The binder, a nanobody, covers a stretch of β-strands and adjoining loops on a two-component sensor histidine kinase from Pseudonocardiaceae. On this surface, exposed valines and leucines lie among serine, threonine and charged side chains of both signs.

Target sequence: MRRNKTVSAVTGDAGPDGARLLRELHDAIGPALTGMAFGLRAARNLVGRDAESAARLLAQLEDELHGAICDLRRLTDGGTPNVLDQVGLVEAIRRHALALSGHVSGSGTPLSIDVQARGNMTVLTLPVQVATYRVVCEALSNMARHSRARTCVVLIRTDDERDGELNVEVVDDGIGVPWRDADPWCGVGLRSMRTRVTELGGQWSIEPGVPVGTRVLATFPLGTG

Starting nanobody: EVQLVESGGGVVQPGGSLRLSCAASGFTVNDNAMYWYRQAAGIERELIASITVGGETNYVDSVKGRFTISRDNSENTMYLQMNSLRAEDTGLYYCTAAVLREDSSGRDRLTYYWGQGTLVTVSS

Here is the predicted structure of the unmutated complex.
């Protein structure tokens, strides 16, 4: 099969690795989406006849969707997201948060995500920007799946008074559900976030929020080569 | 010290209006995301309105078009204007803010702060 220029442009990669990644994405996500479409039709057919079974099937489909999202993230891990190149770190996070918030709100549960940036973002190296983006997106995804949160604040802050550190917090008002070291479906959850941060000399933690909710905290030293 | 003090609650007839105030100290209302929650008897606390640092507002469907969240930096106060009140609007109303504060380890952390609540009763 001859490689198409459009395929290469979509991934931002040129050559065989980009074409292989796109094929892997298609093969992993296509069947999952088809199965979810069948499941949604089955749940719709049950709504008027057996609402309890419809609700159970919908919950199962939600878990399967989260698993597919984790697979997608795992397969795309290791490159610079195109959105970072196009709009920069803070706007990339805002776009992700807006999309997630709209999806969850459409399910009847309002979700408000506020993304704040303080300090100078132009001092961040590209590896730090990529790590920050992926950690925040993963934290937001896990919050949406597990926390029953209604509000979330993402703060990205450079602090010259603290030896040139980048501080990244994701704080929600949810029930503080414990995160697992690895998601059985994904394998990239908590451990992936920790690895991304510590590989760049940073520190990562997940803590109970006060008085409620969850705090994901990542710090990165700036100026370390 | 961060404090949030709600006021303006009371008894009102259906169709009436109230304005709730949330006076803040220890932080600036325009620099922080702020929220209104309500809690009716026997029901979990629910978010009803939010305002971001940039001024973007969001409302739960049951209050859209009737309630308006706002803030006034000169008085360091957030407001909730409630119009066309209904019996189901009865409950305890809380303001909250996510504020950057030093924790016990000496590092600044985002923390949610809550007021004591102000009671709104819509009686038929």
């Amino acid at each position: 099969m001859r490689r198409n220029k459009t395929v290469s442009a979509v991934t931002g990669d040129a050559g065989p690795d980009g074409a292989r990644l796109l094929r892997e994405l298609h093969d992993a996500i296509g069947p999952a989406l088809t199965g979810m479409a069948f499941g949604l039709r089955a749940a719709r057919n049950l709504v008027g006849r057996d609402a309890e079974s419809a609700a159970r099937l919908l919950a199962q489909l939600e878990d399967e969707l989260h698993g597919a999202i984790c697979d997608l993230r795992r397969l795309t891990d290791g490159g610079t997201p195109n959105v970072l190149d196009q709009v920069g770190l803070v706007e990339a996070i805002r776009r992700h948060a807006l999309a997630l918030s709209g999806h969850v709100s459409g399910s009847g549960t309002p979700l408000s995500i506020d993304v704040q940036a303080r300090g100078n973002m132009t001092v961040l190296t590209l590896p730090v920007q990529v790590a920050t983006y992926r950690v925040v997106c993963e934290a937001l995804s896990n919050m949406a799946r597990h926390s029953r949160a209604r509000t979330c604040v993402v703060l990205i802050r450079t602090d010259d008074e603290r030896d040139g550190e980048l501080n990244v917090e994701v704080v929600d008002d949810g029930i503080g559900v414990p995160w697992r070291d690895a998601d059985p479906w994904c394998g990239v959850g908590l451990r992936s976030m920790r690895t991304r941060v510590t590989e760049l000399g940073g520190q990562w933690s997940i803590e109970p929020g006060v008085p409620v909710g969850t705090r994901v905290l990542a710090t990165f030293p700036l100026g370390t080569g | 010290e961060v404090q949030l003090v709600e006021s303006g609650g009371g008894v009102v007839q259906p169709g009436g209006s109230l304005r709730l105030s949330c006076a803040a100290s220890g932080f600036t209302v325009n620099d922080n995301a702020m929220y209104w929650y309500r809690q009716a008897a026997g029901i979990e606390r629910e978010l009803i309105a939010s305002i971001t640092v940039g001024g973007e507002t969001n409302y739960v469907d049951s209050v859209k078009g009737r309630f308006t969240i706002s803030r006034d930096n000169s008085e360091n106060t957030m407001y909730l204007q409630m119009n066309s009140l209904r019996a189901e609007d009865t409950g305890l109303y809380y303001c909250t803010a996510a504020v950057l504060r030093e924790d016990s380890s000496g590092r600044d952390r985002l923390t949610y702060y809550w007021g004591q609540g102000t009671l709104v009763t819509v009686s038929s």

All structures and effects on binding described here are computed rather than measured, and the predictions may be mistaken. Numbering is sequential along each chain and follows no antibody scheme. Each mutant is made from, and compared with, the reference: the best design so far, initially the starting nanobody.

## Mutant 1: N32Y+L100Y+R107Y

Tyrosine replaces three binder residues. Leu100 in CDR3 rests against the target's Leu155 and Arg157, while Asn32 in CDR1 and Arg107 in CDR3 only graze the surface. The mutant is expected to be a weaker binder and is set aside. It cannot be placed reliably on the target, so its contacts are unknown. Added bulk may be the difficulty, but no single substitution can be blamed.

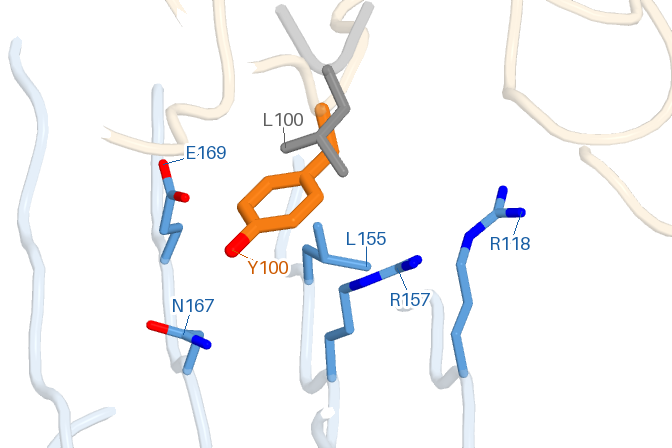
L100Y, with the old side chain in gray, the new one in orange, and target residues including Leu155 and Arg157 in blue. Only one of the repeated predictions is pictured each time, with dashes for its possible hydrogen bonds; the text counts only contacts that most of the models share.

## Mutant 2: V53T

Val53 in CDR2, which lies against the target's Gln116, becomes threonine. This design is expected to be a stronger binder and becomes the reference. Thr53 keeps that contact and hydrogen-bonds to target Asp114 through both backbone and side chain. Exchanging a methyl for a hydroxyl probably supplies the carboxylate with a partner while preserving the branched shape. The gain comes despite two losses: binder Glu44's salt bridge to target Arg148, and binder Gly106's backbone hydrogen bond to target Arg162.

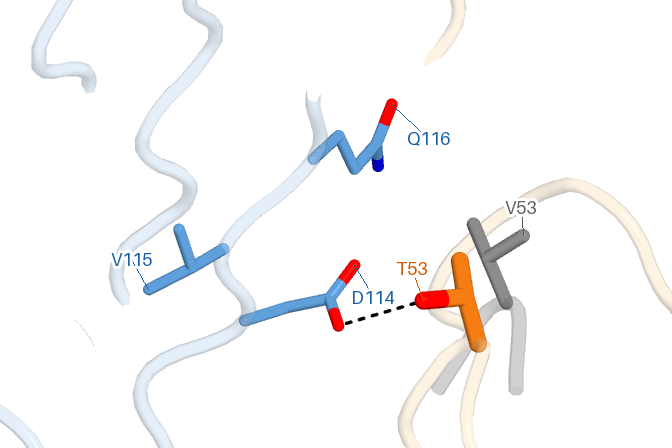
V53T beside target Asp114, Val115 and Gln116.

## Mutant 3: A33D+S50T+L110I

The binder's Ala33 touches target Asp114, and its Ser50 hydrogen-bonds to target Ser112. Its Leu110 sits on the target's Val153, Leu155, Glu169 and Val171, with backbone hydrogen bonds to Glu169 and Arg215. With aspartate, threonine and isoleucine in their respective places, a much weaker binder is expected, and the reference stands. No dependable binding geometry emerges. Repulsion between the new aspartate and target Asp114 is plausible, although either β-branched replacement could also fit poorly.

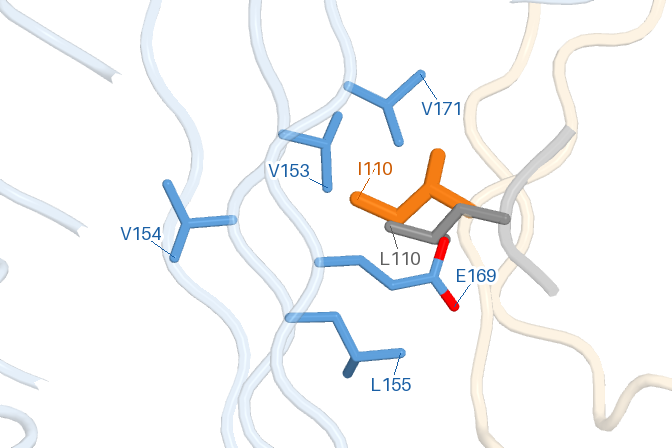
L110I, laid onto the reference pose, with target Val153, Leu155, Glu169 and Val171.

## Mutant 4: Y112N

Asparagine replaces Tyr112 of CDR3, which hydrogen-bonds to the backbone and side chain of target Thr151 and lies across the target's Val171, Asp172 and Asp173. The result is expected to be a far weaker binder and is discarded. Its position on the target is uncertain. Asparagine can form hydrogen bonds, but probably lacks both the reach and the broad surface that tyrosine uses here.

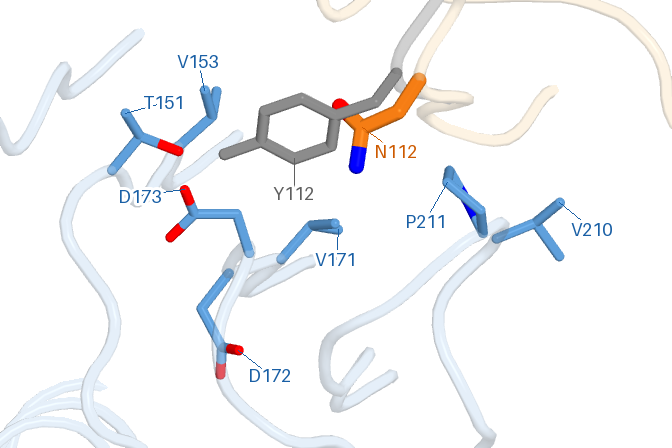
Y112N among target Thr151, Val171, Asp172 and Asp173.

## Mutant 5: L100F+L110N

Both CDR3 leucines change: Leu100, against target Leu155 and Arg157, becomes phenylalanine, and Leu110, on the target's Val153, Leu155 and Val171, becomes asparagine. Much weaker binding is expected, so neither is kept. Without a trustworthy model of the complex, their effects cannot be traced. A polar amide on that hydrophobic patch is a likely liability, though the phenylalanine may contribute.

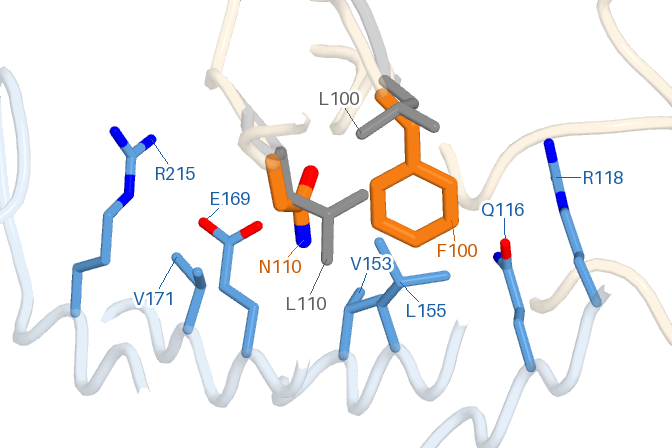
L100F+L110N with target residues including Val153, Leu155 and Val171.

## Mutant 6: Y35V+N58Y

Tyr35 in CDR1, which leans on target Thr151, becomes valine, while Asn58 in CDR2, which brushes target Ser112, becomes tyrosine. The pair is expected to make a far weaker binder, leaving the reference unchanged. The new contacts cannot be assigned. Valine may leave a gap where the ring was, but crowding at binder position 58 is also possible.

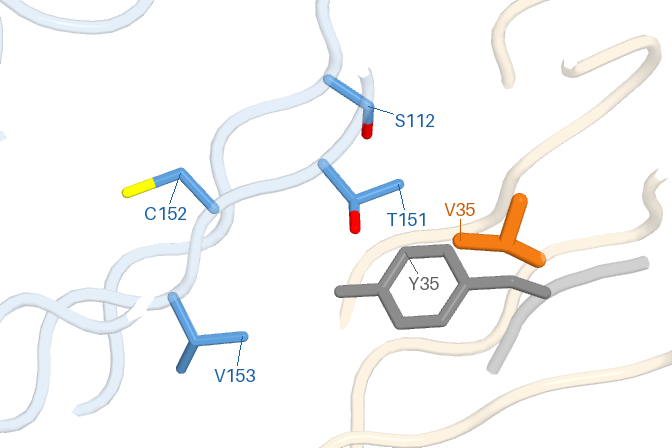
Y35V near target Ser112, Thr151, Cys152 and Val153.

## Mutant 7: Y59L+R109H

Leucine replaces the binder's Tyr59, in marginal contact with target Pro110. Histidine replaces its Arg109, which lies against target Arg215 and Leu217, close to the like charges of target Arg157 and Arg215. This mutant is expected to be a much weaker binder and is dropped. No clear pose is found. Any relief of repulsion may be outweighed by lost arginine packing or by the change at position 59.

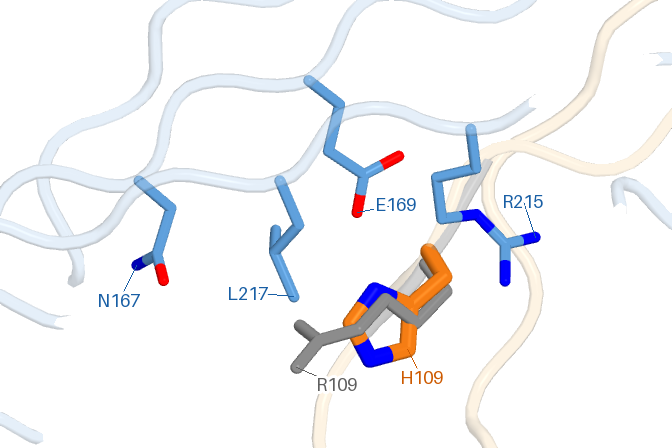
R109H with target Asn167, Glu169, Arg215 and Leu217.

## Mutant 8: A33P+E56R+L100Y

The binder's Ala33, touching target Asp114, becomes proline. Its Glu56, with no steady partner, becomes arginine, and its Leu100, against target Leu155 and Arg157, becomes tyrosine. A stronger binder is expected, and all three substitutions enter the reference.

Pro33 now reaches target Val153 as well as Asp114. Tyr100 retains the leucine's contacts and adds a hydrogen bond to target Arg157, while Arg56 just grazes target Leu98. Elsewhere, binder Arg107 gains a salt bridge to target Glu207, and binder Thr53 loses contact with target Gln116. Fuller packing and the new polar contacts may all help, but the credit cannot be divided. Since L100Y also appears in mutant 1, a failed combination evidently need not rule out each of its members.

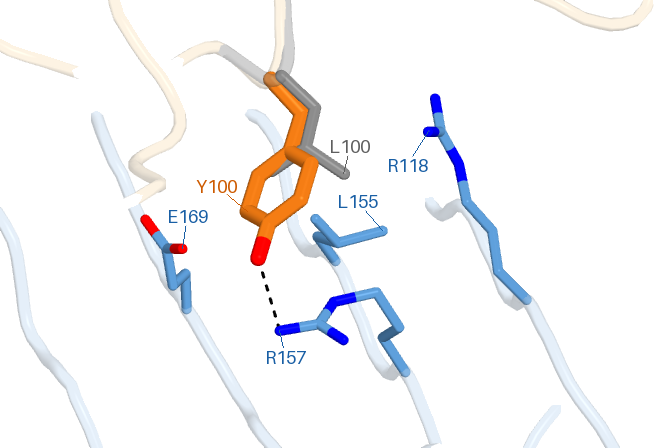
L100Y beside target Arg118, Leu155, Arg157 and Glu169.

## Mutant 9: Y112V

The binder's Tyr112, still bonded to target Thr151 and spread over target residues 171 to 173, is exchanged for valine. The mutant is expected to be a much weaker binder and is not retained. It has no well-defined place on the target. A small hydrophobic residue serves no better than a small polar one, suggesting that the site depends on tyrosine's ring, its hydroxyl, or both.

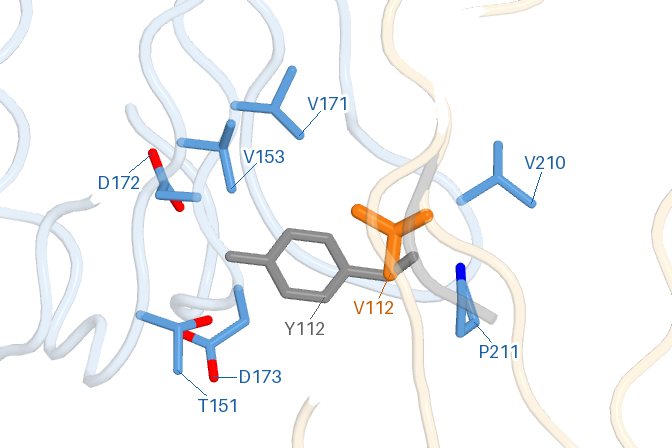
Y112V among target Thr151, Val171, Asp172 and Asp173.

## Mutant 10: T53N+Y112V

Here asparagine replaces binder Thr53, the hydrogen-bond partner of target Asp114, and valine again replaces binder Tyr112, the partner of target Thr151. The expectation is a far weaker binder, and the reference holds. The modelled complex is too uncertain to interpret. Y112V alone is enough for a large predicted loss, so this pair says little about T53N.

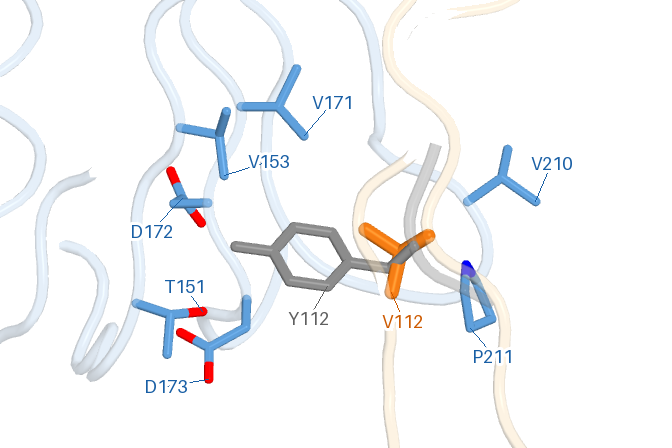
Y112V, laid onto the reference pose, with target Thr151, Val171 and Asp173.

## Mutant 11: Y35R

Arginine takes the place of the binder's Tyr35, which rests on target Thr151. This single substitution is expected to give a much weaker binder and is rejected. No reliable contacts can be read. A flexible, charged chain is probably a poor substitute for a flat ring here, and burying its charge could carry a further cost.

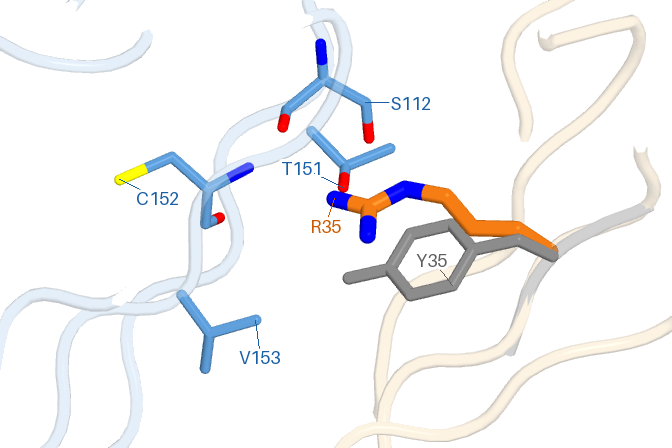
Y35R, laid onto the reference pose, near target Ser112, Thr151 and Val153.

## Mutant 12: T53N

Binder Thr53, hydrogen-bonded to target Asp114, now changes to asparagine on its own. Binding is expected to be far weaker, so threonine stays. The mutant adopts no convincing pose. Taken with the original valine, this suggests that neither shape nor polarity alone matches threonine, which presents a hydroxyl on a short, branched side chain.

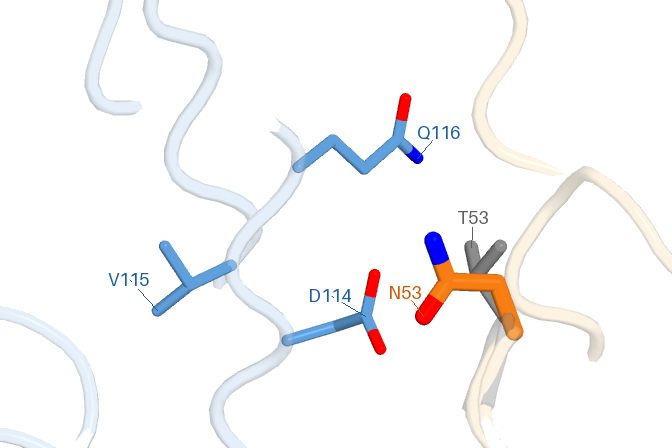
T53N beside target Asp114, Val115 and Gln116.

## Mutant 13: R109D

Aspartate reverses the charge of binder Arg109, which contacts target Leu217 and the similarly charged Arg215. The mutant is expected to be a much weaker binder and is abandoned. Its placement is unresolved, so no new salt bridge can be established. Arginine's long chain probably provides packing that aspartate cannot, and the target's nearby Glu169 may repel an acid.

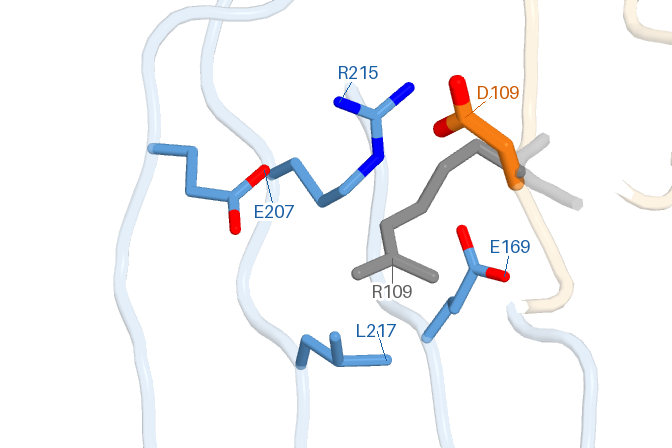
R109D, laid onto the reference pose, with target Glu169, Glu207, Arg215 and Leu217.

## Mutant 14: Y35L+R109H+T111Y

Leucine replaces binder Tyr35, which touches target Thr151, and histidine replaces binder Arg109, which touches target Arg215 and Leu217. Tyrosine replaces binder Thr111, which skims target Val210 and Arg215. Together they are expected to yield a far weaker binder, and none is carried forward. The interface cannot be modelled with confidence. The loss agrees with earlier results at positions 35 and 109, but leaves T111Y unjudged.

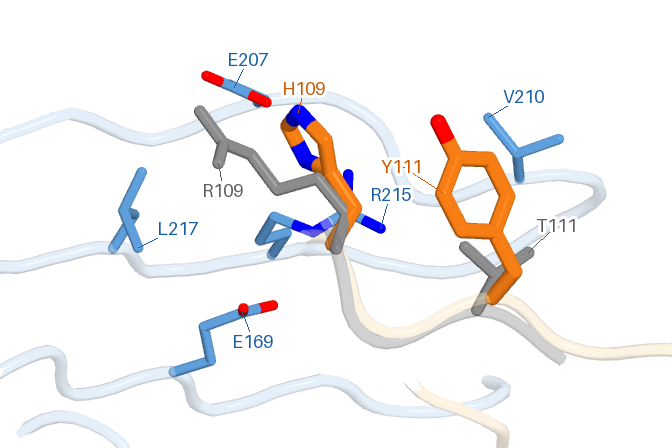
R109H+T111Y with target residues including Val210, Arg215 and Leu217.

## Mutant 15: G54D

Gly54 in CDR2, which has no persistent contact with the target, becomes aspartate. This mutant is expected to be a stronger binder and takes over as the reference. Asp54 makes only glancing contact with target Asp114, and the salt bridge from binder Arg107 to target Glu207 disappears. The contacts do not explain the improvement.

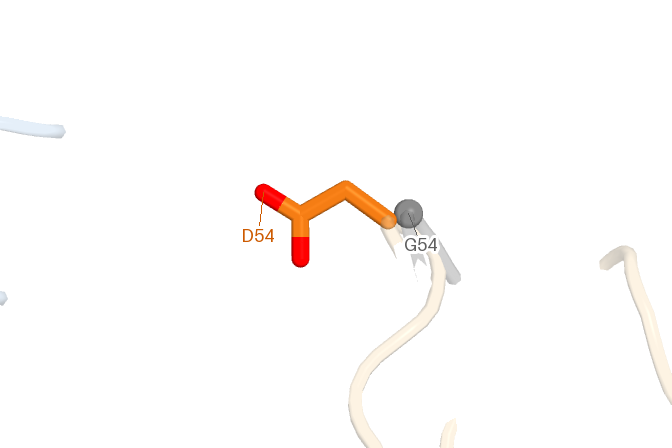
G54D, with no target residue close enough to be drawn.

## Mutant 16: T52L+A98V

Thr52 in CDR2, lightly touching target Ser112, Ile113 and Asp114, becomes leucine. Ala98 in CDR3, against target Val153, becomes valine. The combination is expected to be a stronger binder, and both substitutions are kept. Leu52 settles against target Asp114, and Val98 maintains the contact with target Val153. Binder Tyr112 gains a hydrogen bond to the backbone of target Asp173 while losing its packing against target Thr151. The larger aliphatic side chains may fill the interface better, though neither is tested alone.

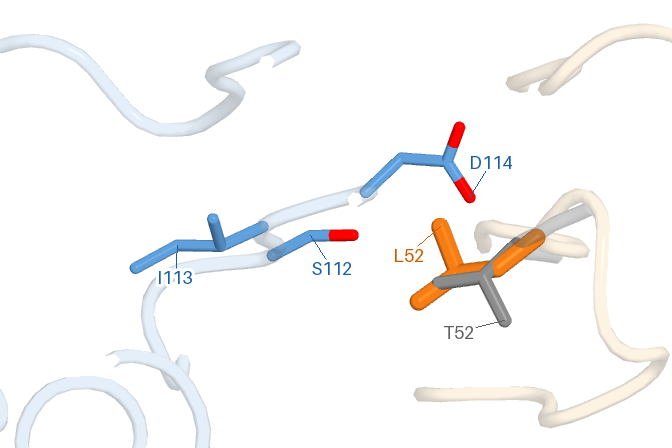
T52L beside target Ser112, Ile113 and Asp114.

## The resulting design

The best design overall is mutant 16, which carries A33P+T52L+V53T+G54D+E56R+A98V+L100Y and is expected to be a far stronger binder than the starting nanobody.

Final sequence: EVQLVESGGGVVQPGGSLRLSCAASGFTVNDNPMYWYRQAAGIERELIASILTDGRTNYVDSVKGRFTISRDNSENTMYLQMNSLRAEDTGLYYCTAVVYREDSSGRDRLTYYWGQGTLVTVSS

Its interface is predicted with confidence. In this model the salt bridge from binder Glu44 to target Arg148 is present again, whereas binder Tyr100 touches target Arg157 without the earlier hydrogen bond. Contacts that come and go in this way deserve less weight than persistent ones.

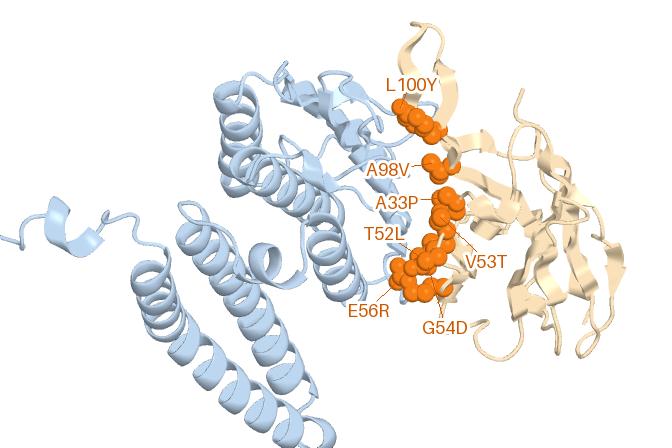
The whole final complex, with the target in pale blue, the binder in pale orange and side chains that differ from the start as orange spheres.

## What this target wants from a binder

The predictions favor hydrophobic cover for the target's Val153, Leu155 and Val171, supplied by Val98, Tyr100 and Leu110 of CDR3. Beside this patch they favor the binder's tyrosines: Tyr35 rests on target Thr151, while Tyr37 and Tyr112 hydrogen-bond to target Thr151 and Asp173. Around target Asp114, the preferred arrangement is a compact hydroxyl donor, binder Thr53, flanked by Pro33 and Leu52. Binder position 109 does best with its long arginine against target Arg215 and Leu217, despite the like charge. The binder's Leu47, Ser50 and Trp114 add further contacts, though none is varied alone.

The clearest things to avoid, each predicted to weaken binding greatly by itself, are shrinking binder Tyr112 to asparagine or valine, or placing arginine at binder position 35, asparagine at 53 or aspartate at 109. Replacing binder Leu110 also looks risky, on the evidence of combinations only. The predicted gains come from preserving these anchors and adjusting the residues around them.